Researcher: Which surface of the target does the binder cover?

Modeller: The target is a Uma2 family endonuclease from Chloroflexota, possibly just one domain of it. The binder, a nanobody, covers a patch where a leucine-bearing helix lies beside exposed strands and their loops. The structures and binding effects are all computed rather than measured, so they may be mistaken.

Researcher: Here are the sequences, each numbered straight along the chain, with no antibody numbering scheme.

Target: MAADPRGLSMSVEEYLELDRNSLDTRYEYIDGYVYMLAGGTADHSTIGINVITLLHRLLHSSSCRVYNSDLRVRLSKKRFVYPDVTVSCDPRDRGKIDIVEYPRLIVEVLSPSTEGYDRGRKFSYYRACPVLQEYVLIDAQRQAVEVFRRETENLWTLHPFGPGDTIELTSIGVSFLIDAVYENVMLPDDSPADA

Starting nanobody: DVQLVESGGGLVHPGGSLRLSCAASGRTSSIIAMGWFRQAPGKDREFVAAITWSGGITYYADSVQGRFTISRDNDKNSVYLQMNSLKPEDTAVYYCAAATEPVLVSDPGLYDYWGRGTQVTVSS

Folding the sequences together gives this model.
């Protein structure tokens, strides 16, 4: 994910045509501009799999469904993204072929090249999506998870979690130890984040 | 290795109040959430309320929202359910449950430990 988007300019209709017809590449669309997505590292992929597997299992008896990075999410009329993990609990998203329009929770796994964007401008796009209730940032270099939680229309609170902590995702009613996120991930520093 | 003991059930008139208690003992450091579930005769066990252990986040079934309050006492390893404005429909055996594994707080199938239950009867 590029931090400074200088993609092609096109209409929403042109973007959807491009993205739907692309076989091997996914494109995000932000306010008239198209951005090509790049692949992640093995650790980035493993973290994503851990989260998807966990939430899929916990939510299978609920109205919520979990999606990986292959499914387009519409944040607004002119903003389309591919988050690492998306949870939708809205029946209007069931039966749709290639999009989620009512994301309740979104997870992004940070990399050094995307962290500034994910924390900054991208988060502003998520905040503008009125149905989104939680935005989760997962550090790939240490046991650190940040949950940004919508309290009111324009008020968000930050809930950090580190080694030994229990993560709480209140928008979907699940709770689990942070260790589950990092299963089979070799972290560069196994010391506690605050050491 | 977690034992749960409920108390506080009983008979009450509609509109009345009751307070249920659940005391946890044993390996309580592994608990990540505790909840209350209820089962009326001939019905499936249903979610009532839950509280997460570390964050203290509370969850309620729609049928009890605004009438019931779940709380905890960290010093006593106890969870409480304050039930106000009770209705005949609240009549059930109430069970305390604890989860020590990843949990969807409203799903009784994901709770590892259960109390024996306490009867609540709301009758005119």
């Amino acid at each position: 994910m590029a931090a400074d988007p200088r993609g092609l300019s096109m209409s929403v209709e042109e973007y959807l045509e491009l993205d739907r017809n692309s076989l091997d590449t996914r494109y995000e669309y932000i306010d008239g501009y198209v951005y090509m997505l790049a692949g992640g590292t093995a650790d980035h992929s493993t973290i994503g799999i851990n989260v998807i597997t966990l939430l899929h299992r916990l939510l299978h008896s609920s109205s919520c469904r979990v999606y990986n990075s292959d499914l387009r999410v519409r944040l607004s009329k002119k903003r389309f993204v591919y988050p690492d993990v998306t949870v939708s609990c809205d029946p209007r998203d069931r039966g749709k072929i290639d999009i989620v329009e009512y994301p309740r929770l979104i997870v992004e796994v940070l990399s050094p090249s995307t962290e500034g964007y994910d924390r900054g401008r991208k988060f502003s796009y998520y905040r503008a999506c009125p149905v989104l209730q939680e935005y989760v940032l997962i550090d790939a270099q240490r046991q650190a998870v940040e949950v940004f939680r919508r309290e009111t229309e324009n008020l968000w609170t930050l809930h950090p979690f580190g080694p030994g902590d229990t993560i709480e995702l209140t928008s979907i009613g699940v709770s689990f130890l942070i260790d589950a996120v990092y299963e089979n991930v070799m972290l560069p520093d196994d010391s506690p984040a605050d050491a | 290795d977690v034992q749960l003991v409920e108390s506080g059930g009983g008979l009450v008139h509609p509109g009345g109040s009751l307070r249920l208690s659940c005391a946890a003992s044993g390996r309580t450091s592994s608990i990540i959430a505790m909840g209350w579930f209820r089962q009326a005769p001939g019905k499936d066990r249903e979610f009532v309320a839950a509280i997460t252990w570390s964050g203290g986040i509370t969850y309620y079934a729609d049928s009890v929202q605004g009438r019931f309050t779940i709380s905890r006492d960290n010093d006593k390893n106890s969870v409480y359910l304050q039930m106000n404005s009770l209705k005949p429909e609240d009549t059930a055996v109430y069970y305390c449950a604890a989860a020590t594994e990843p949990v969807l707080v409203s799903d009784p199938g994901l709770y590892d430990y259960w109390g024996r239950g306490t009867q609540v009867t709301v009758s005119s």

Take P102D/D107E, in the binder's CDR3. Pro102 rests against the target's Leu54, Leu58 and Phe176, and Asp107 hydrogen-bonds to its Ser61. Where does this candidate stand relative to the starting design?

Modeller: About level in predicted binding, so neither edit is kept. Asp102 retains those contacts and adds a salt bridge to the target's Arg57, while Glu107 still reaches Ser61. The salt bridge may only repay the cost of putting a charge among hydrophobic residues, though the paired edits could also mask each other.

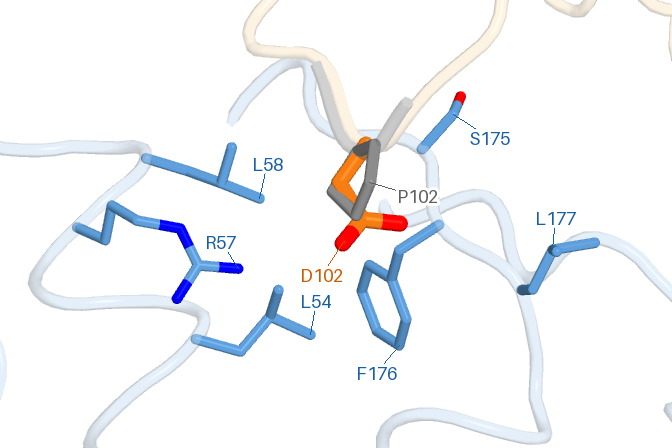
P102D, with the old side chain in gray, the new one in orange, and target residues including Leu54, Arg57, Leu58 and Phe176 in blue. The close-ups each come from a single predicted structure, whose polar contacts are dashed; only those that persist from model to model count as bonds in the text.

Researcher: Val103, in CDR3, makes a backbone hydrogen bond with the target's strand at Ser175. Does V103L enhance binding?

Modeller: No, predicted binding falls sharply, and valine stays. The backbone bond survives, but the binder's Pro102 loses touch with the target's Leu54. Valine's beta-branched side chain favors an extended backbone, so leucine may hold this stretch less well.

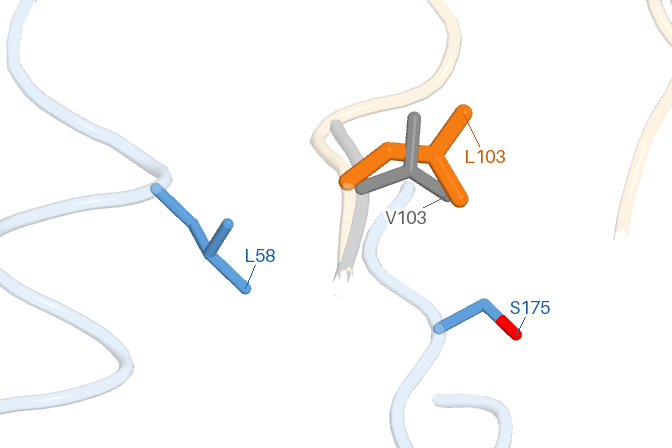
V103L with target residues Leu58 and Ser175.

Researcher: In CDR2, Ser54 hydrogen-bonds to the target's Glu168, and Tyr59 lies against its Thr170 and Gly173. True or false: S54R/Y59A changes binding very little.

Modeller: False; modelled binding deteriorates badly, and both edits are dropped. The complex has no reliable predicted arrangement, so there are no new contacts to interpret, and neither edit can be singled out.

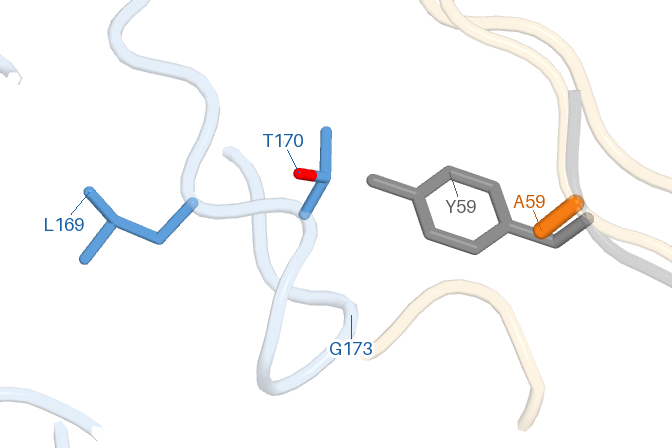
Y59A with target residues Leu169, Thr170 and Gly173.

Researcher: S54P alone also replaces the serine that bonds to the target's Glu168. Should it be avoided?

Modeller: No, it boosts predicted binding and becomes the working design. Pro54 gives up the hydrogen bond and settles against the target's Thr166. That contact, perhaps with a stiffer CDR2, seems worth more than the serine's bond.

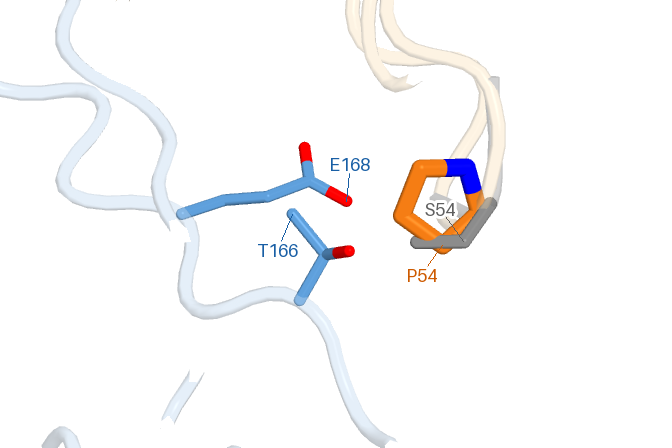
S54P with target residues Thr166 and Glu168.

Researcher: In the working design, CDR3's Leu104 touches the target's Gly173 and Val174. Where does L104M stand?

Modeller: Far behind in the predictions, so it is discarded. Met104 keeps Val174 and reaches the target's Leu58, but leaves Gly173. That small shift doesn't explain so large a drop, though a flexible chain that gains no hydrogen bond may be a poor trade.

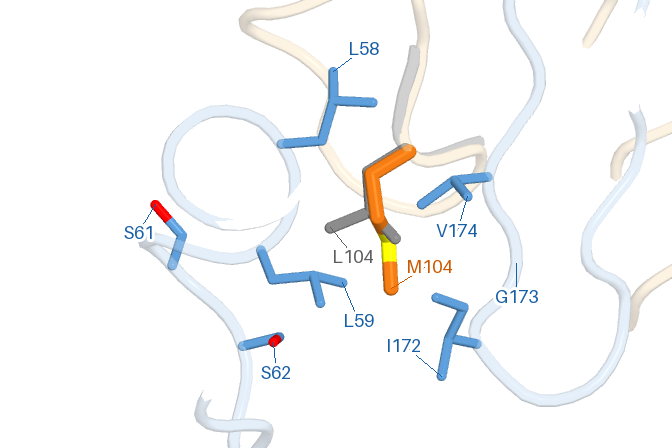
L104M with target residues including Leu58, Gly173 and Val174.

Researcher: G55R/L104R replaces the same leucine, along with CDR2's Gly55, whose backbone bonds to the target's Glu168. Does it enhance binding?

Modeller: Yes, it is predicted to, and both edits join the working design. Arg55 bonds to the backbone of the target's Pro160 and lies against Phe161 and Glu168. Arg104 bonds to the backbone of the target's Leu58 and touches Leu58 and Val174. The binder's Ile57 and Asp107 lose their contacts with the target's Thr170 and Ser61, respectively. Arginine can pack with its stem and hydrogen-bond with its tip, which plausibly suits both sites, but this candidate can't divide the credit.

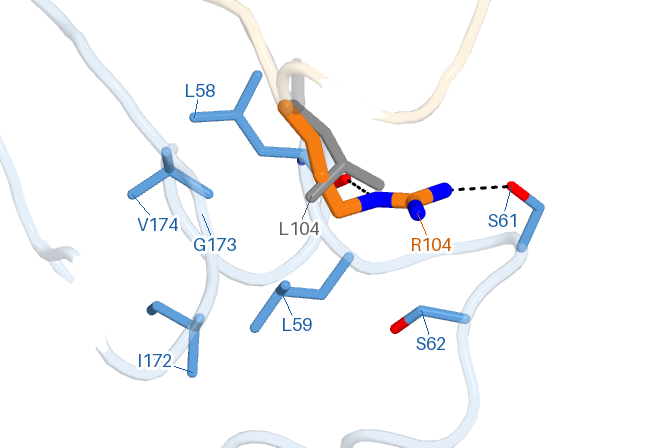
L104R with target residues including Leu58, Leu59, Ser62 and Val174.

Researcher: Leu110, in CDR3, rests on the target's Leu58. True or false: L110N changes binding very little.

Modeller: True, as modelled, and the leucine stays. Asn110 only grazes Leu58, while the binder's Arg55, Ile57 and Val103 gain contacts with the target's His159, Thr170 and Ser175, respectively. Either Leu110 contributes little or these gains offset its loss.

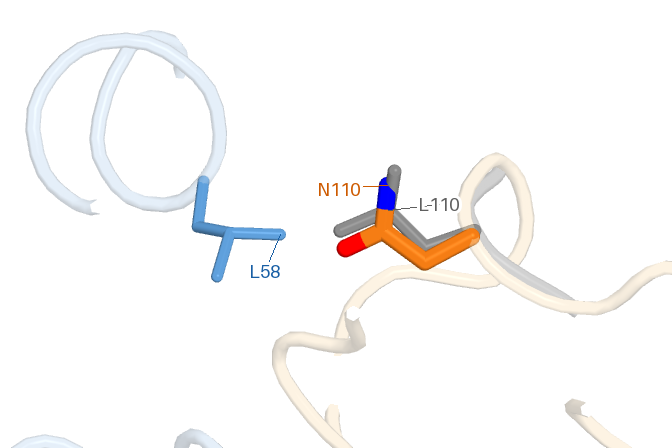
L110N with target residue Leu58.

Researcher: Y59T removes the binder's aromatic ring from the target's Thr170 and Gly173. Should it be avoided?

Modeller: Yes, computed binding drops steeply, so it is rejected. Thr59 makes no lasting contact with the target. Glycine leaves its backbone exposed for a flat ring to cover, and threonine is probably too short to get there.

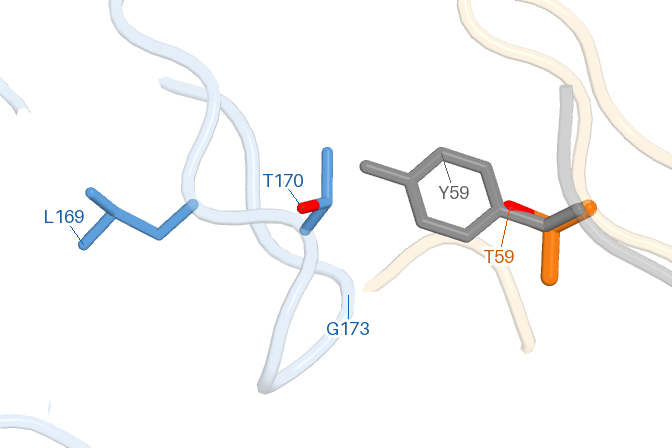
Y59T with target residues Leu169, Thr170 and Gly173.

Researcher: The binder's Arg104 bonds to the target's Leu58 backbone and touches Leu58 and Val174. Where does the reversion R104L stand?

Modeller: Behind the working design in predicted binding, so arginine remains. Leu104 returns to Gly173 and Val174. The binder's Ile57 trades the target's Glu168 for Thr170, and Asp107 regains Ser61, yet this doesn't compensate. With Arg55 unchanged, the comparison shows that Arg104 helps, probably through its bond to the backbone at the helix end.

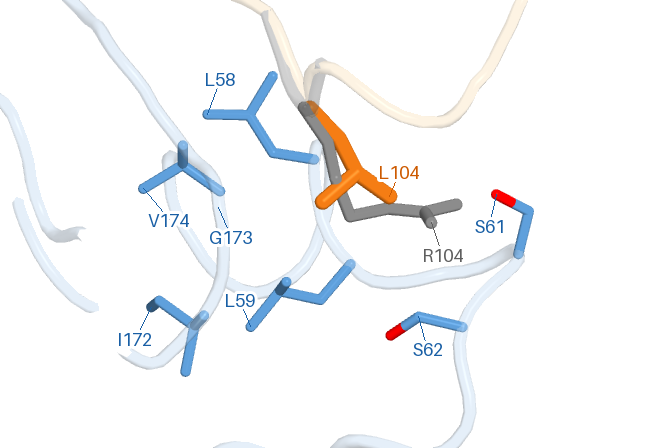
R104L with target residues including Leu58, Gly173 and Val174.

Researcher: Y59S puts serine where the binder's tyrosine covers the target's Thr170 and Gly173. Does it enhance binding?

Modeller: No, it greatly reduces predicted binding and isn't kept. Ser59 has no stable hold on the target. The binder's Ile57 picks up Thr170, while Arg55 slips off the target's Glu168. A hydroxyl without the ring's reach and surface appears insufficient.

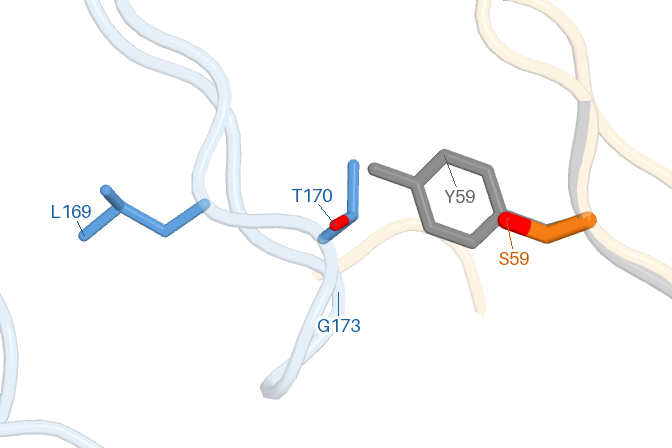
Y59S with target residues Leu169, Thr170 and Gly173.

Researcher: Y59T/V105T changes that tyrosine together with CDR3's Val105, which touches the target's Gly173 and shares a backbone hydrogen bond with it. True or false: binding changes very little.

Modeller: False; it deteriorates greatly in the model, and neither edit is adopted. Thr59 again finds no steady contact, although the binder's Ile57 gains the target's Thr170. Thr105 keeps the backbone bond but loses the packing. Y59T alone is already very damaging, so the effect of V105T is unclear.

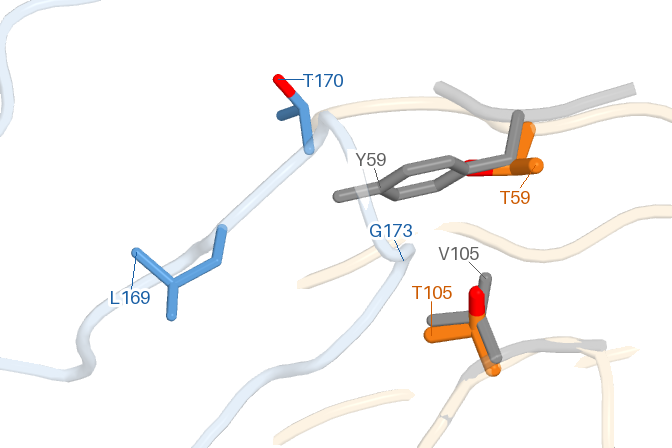
Y59T/V105T with target residues Leu169, Thr170 and Gly173.

Researcher: R104G removes the binder side chain that meets the target's Leu58 and Val174. Should it be avoided?

Modeller: Yes, predicted binding drops a long way, and arginine stays. Gly104 hardly reaches Leu58, Gly173 or Val174. The binder's Ile57 and Asp107 recover their contacts, but Ile32 leaves the target's Thr166 and Arg55 leaves Glu168. Glycine probably both empties the site and loosens CDR3.

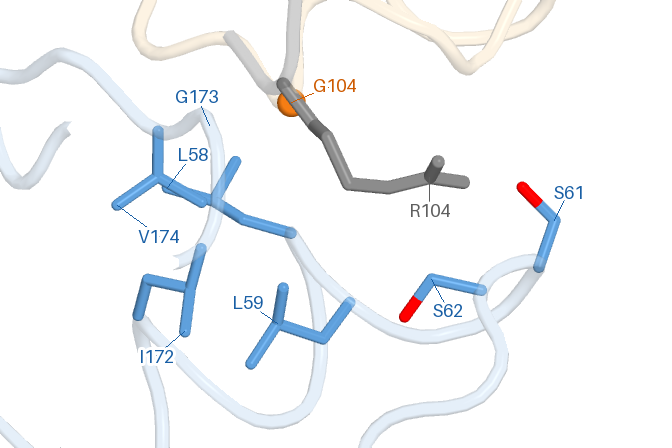
R104G with target residues including Leu58, Gly173 and Val174.

Researcher: P102A replaces the binder's proline against the target's Leu54, Leu58 and Phe176. Where does it stand?

Modeller: Ahead in predicted binding, so it enters the working design. Ala102 keeps Leu58 and Phe176 but loses Leu54. Next door, the binder's Glu101 gains a backbone hydrogen bond with the target's Leu177. Arg55 also bonds to the target's His159, and Ile57 regains Thr170. Removing the proline ring may let CDR3 pair further along the target's strand.

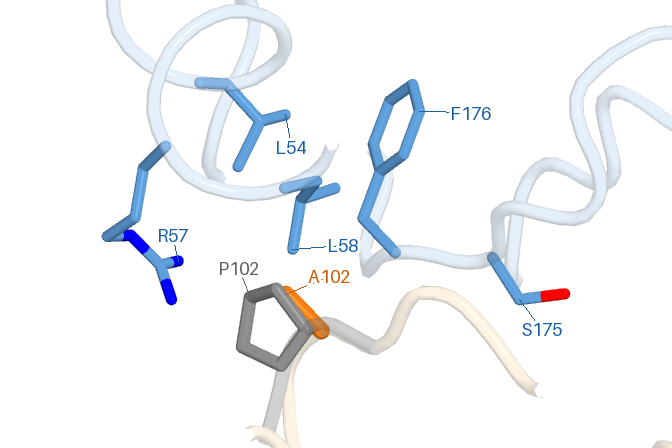
P102A with target residues including Leu54, Leu58 and Phe176.

Researcher: The binder's Val105 both touches the target's Gly173 and bonds to its backbone. Does V105G enhance binding?

Modeller: No, modelled binding is much weaker, so valine is retained. The backbone bond persists, but the packing goes, and the binder's Tyr59 loses the target's Thr170. Valine may both cover Gly173 and steady the neighboring contacts.

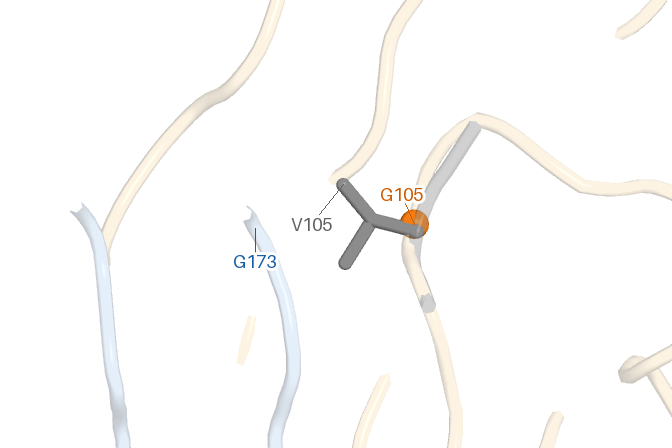
V105G with target residue Gly173.

Researcher: The binder's Ala102 sits against the target's Leu58 and Phe176. True or false: A102V changes binding very little.

Modeller: False; predicted binding deteriorates, and alanine stays. Val102 touches the same residues, and the binder's Val103 gains packing on the target's Ser175. However, the binder's Glu101, Arg104 and Arg55 lose packing on the target's Leu177, Leu58 and Glu168, respectively. The extra bulk probably nudges the loop out of its closer fit.

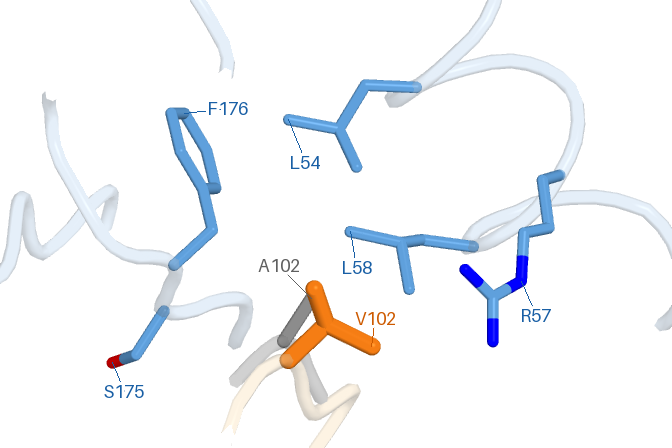
A102V with target residues including Leu58, Ser175 and Phe176.

Researcher: Which design comes out best overall?

Modeller: The one carrying S54P/G55R/P102A/L104R. It is predicted to bind far better than the start, with a confidently modelled interface.

Final nanobody: DVQLVESGGGLVHPGGSLRLSCAASGRTSSIIAMGWFRQAPGKDREFVAAITWPRGITYYADSVQGRFTISRDNDKNSVYLQMNSLKPEDTAVYYCAAATEAVRVSDPGLYDYWGRGTQVTVSS

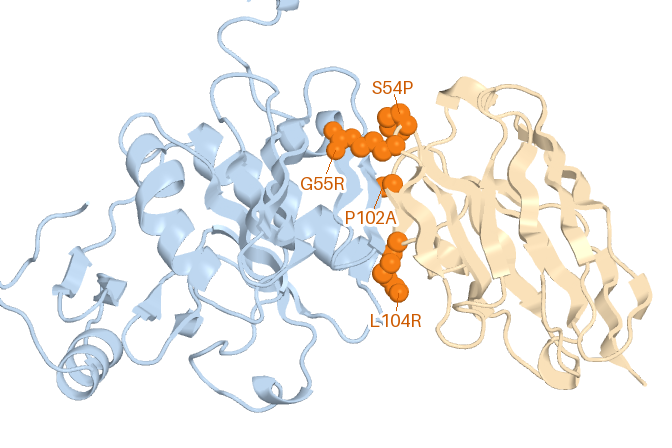
The whole final complex, with the target in pale blue, the binder in pale orange, and side chains that differ from the start as orange spheres.

Researcher: What does this target want from a binder?

Modeller: The predictions favor a CDR3 that pairs with the target's exposed strand, with the binder's Glu101, Val103 and Val105 making backbone bonds to Leu177, Ser175 and Gly173. They prefer valine to leucine at binder position 103, and to glycine at 105. Position 102 does best with a small alanine against the target's Leu58 and Phe176. Position 104 does best with arginine, whose length and polar tip reach the backbone of the target's Leu58 and His60.

In CDR2, they favor tyrosine's large ring at 59, over the target's Thr170 and Gly173, and proline at 54. Arg55 fits beside the target's His159, Pro160, Phe161 and Glu168, though its separate benefit is untested. The binder's Leu110 appears more tolerant of change. The predictions argue against small residues at 59, methionine or glycine at 104, and enlarging Ala102 to valine, and they suggest that a new salt bridge need not bring a gain.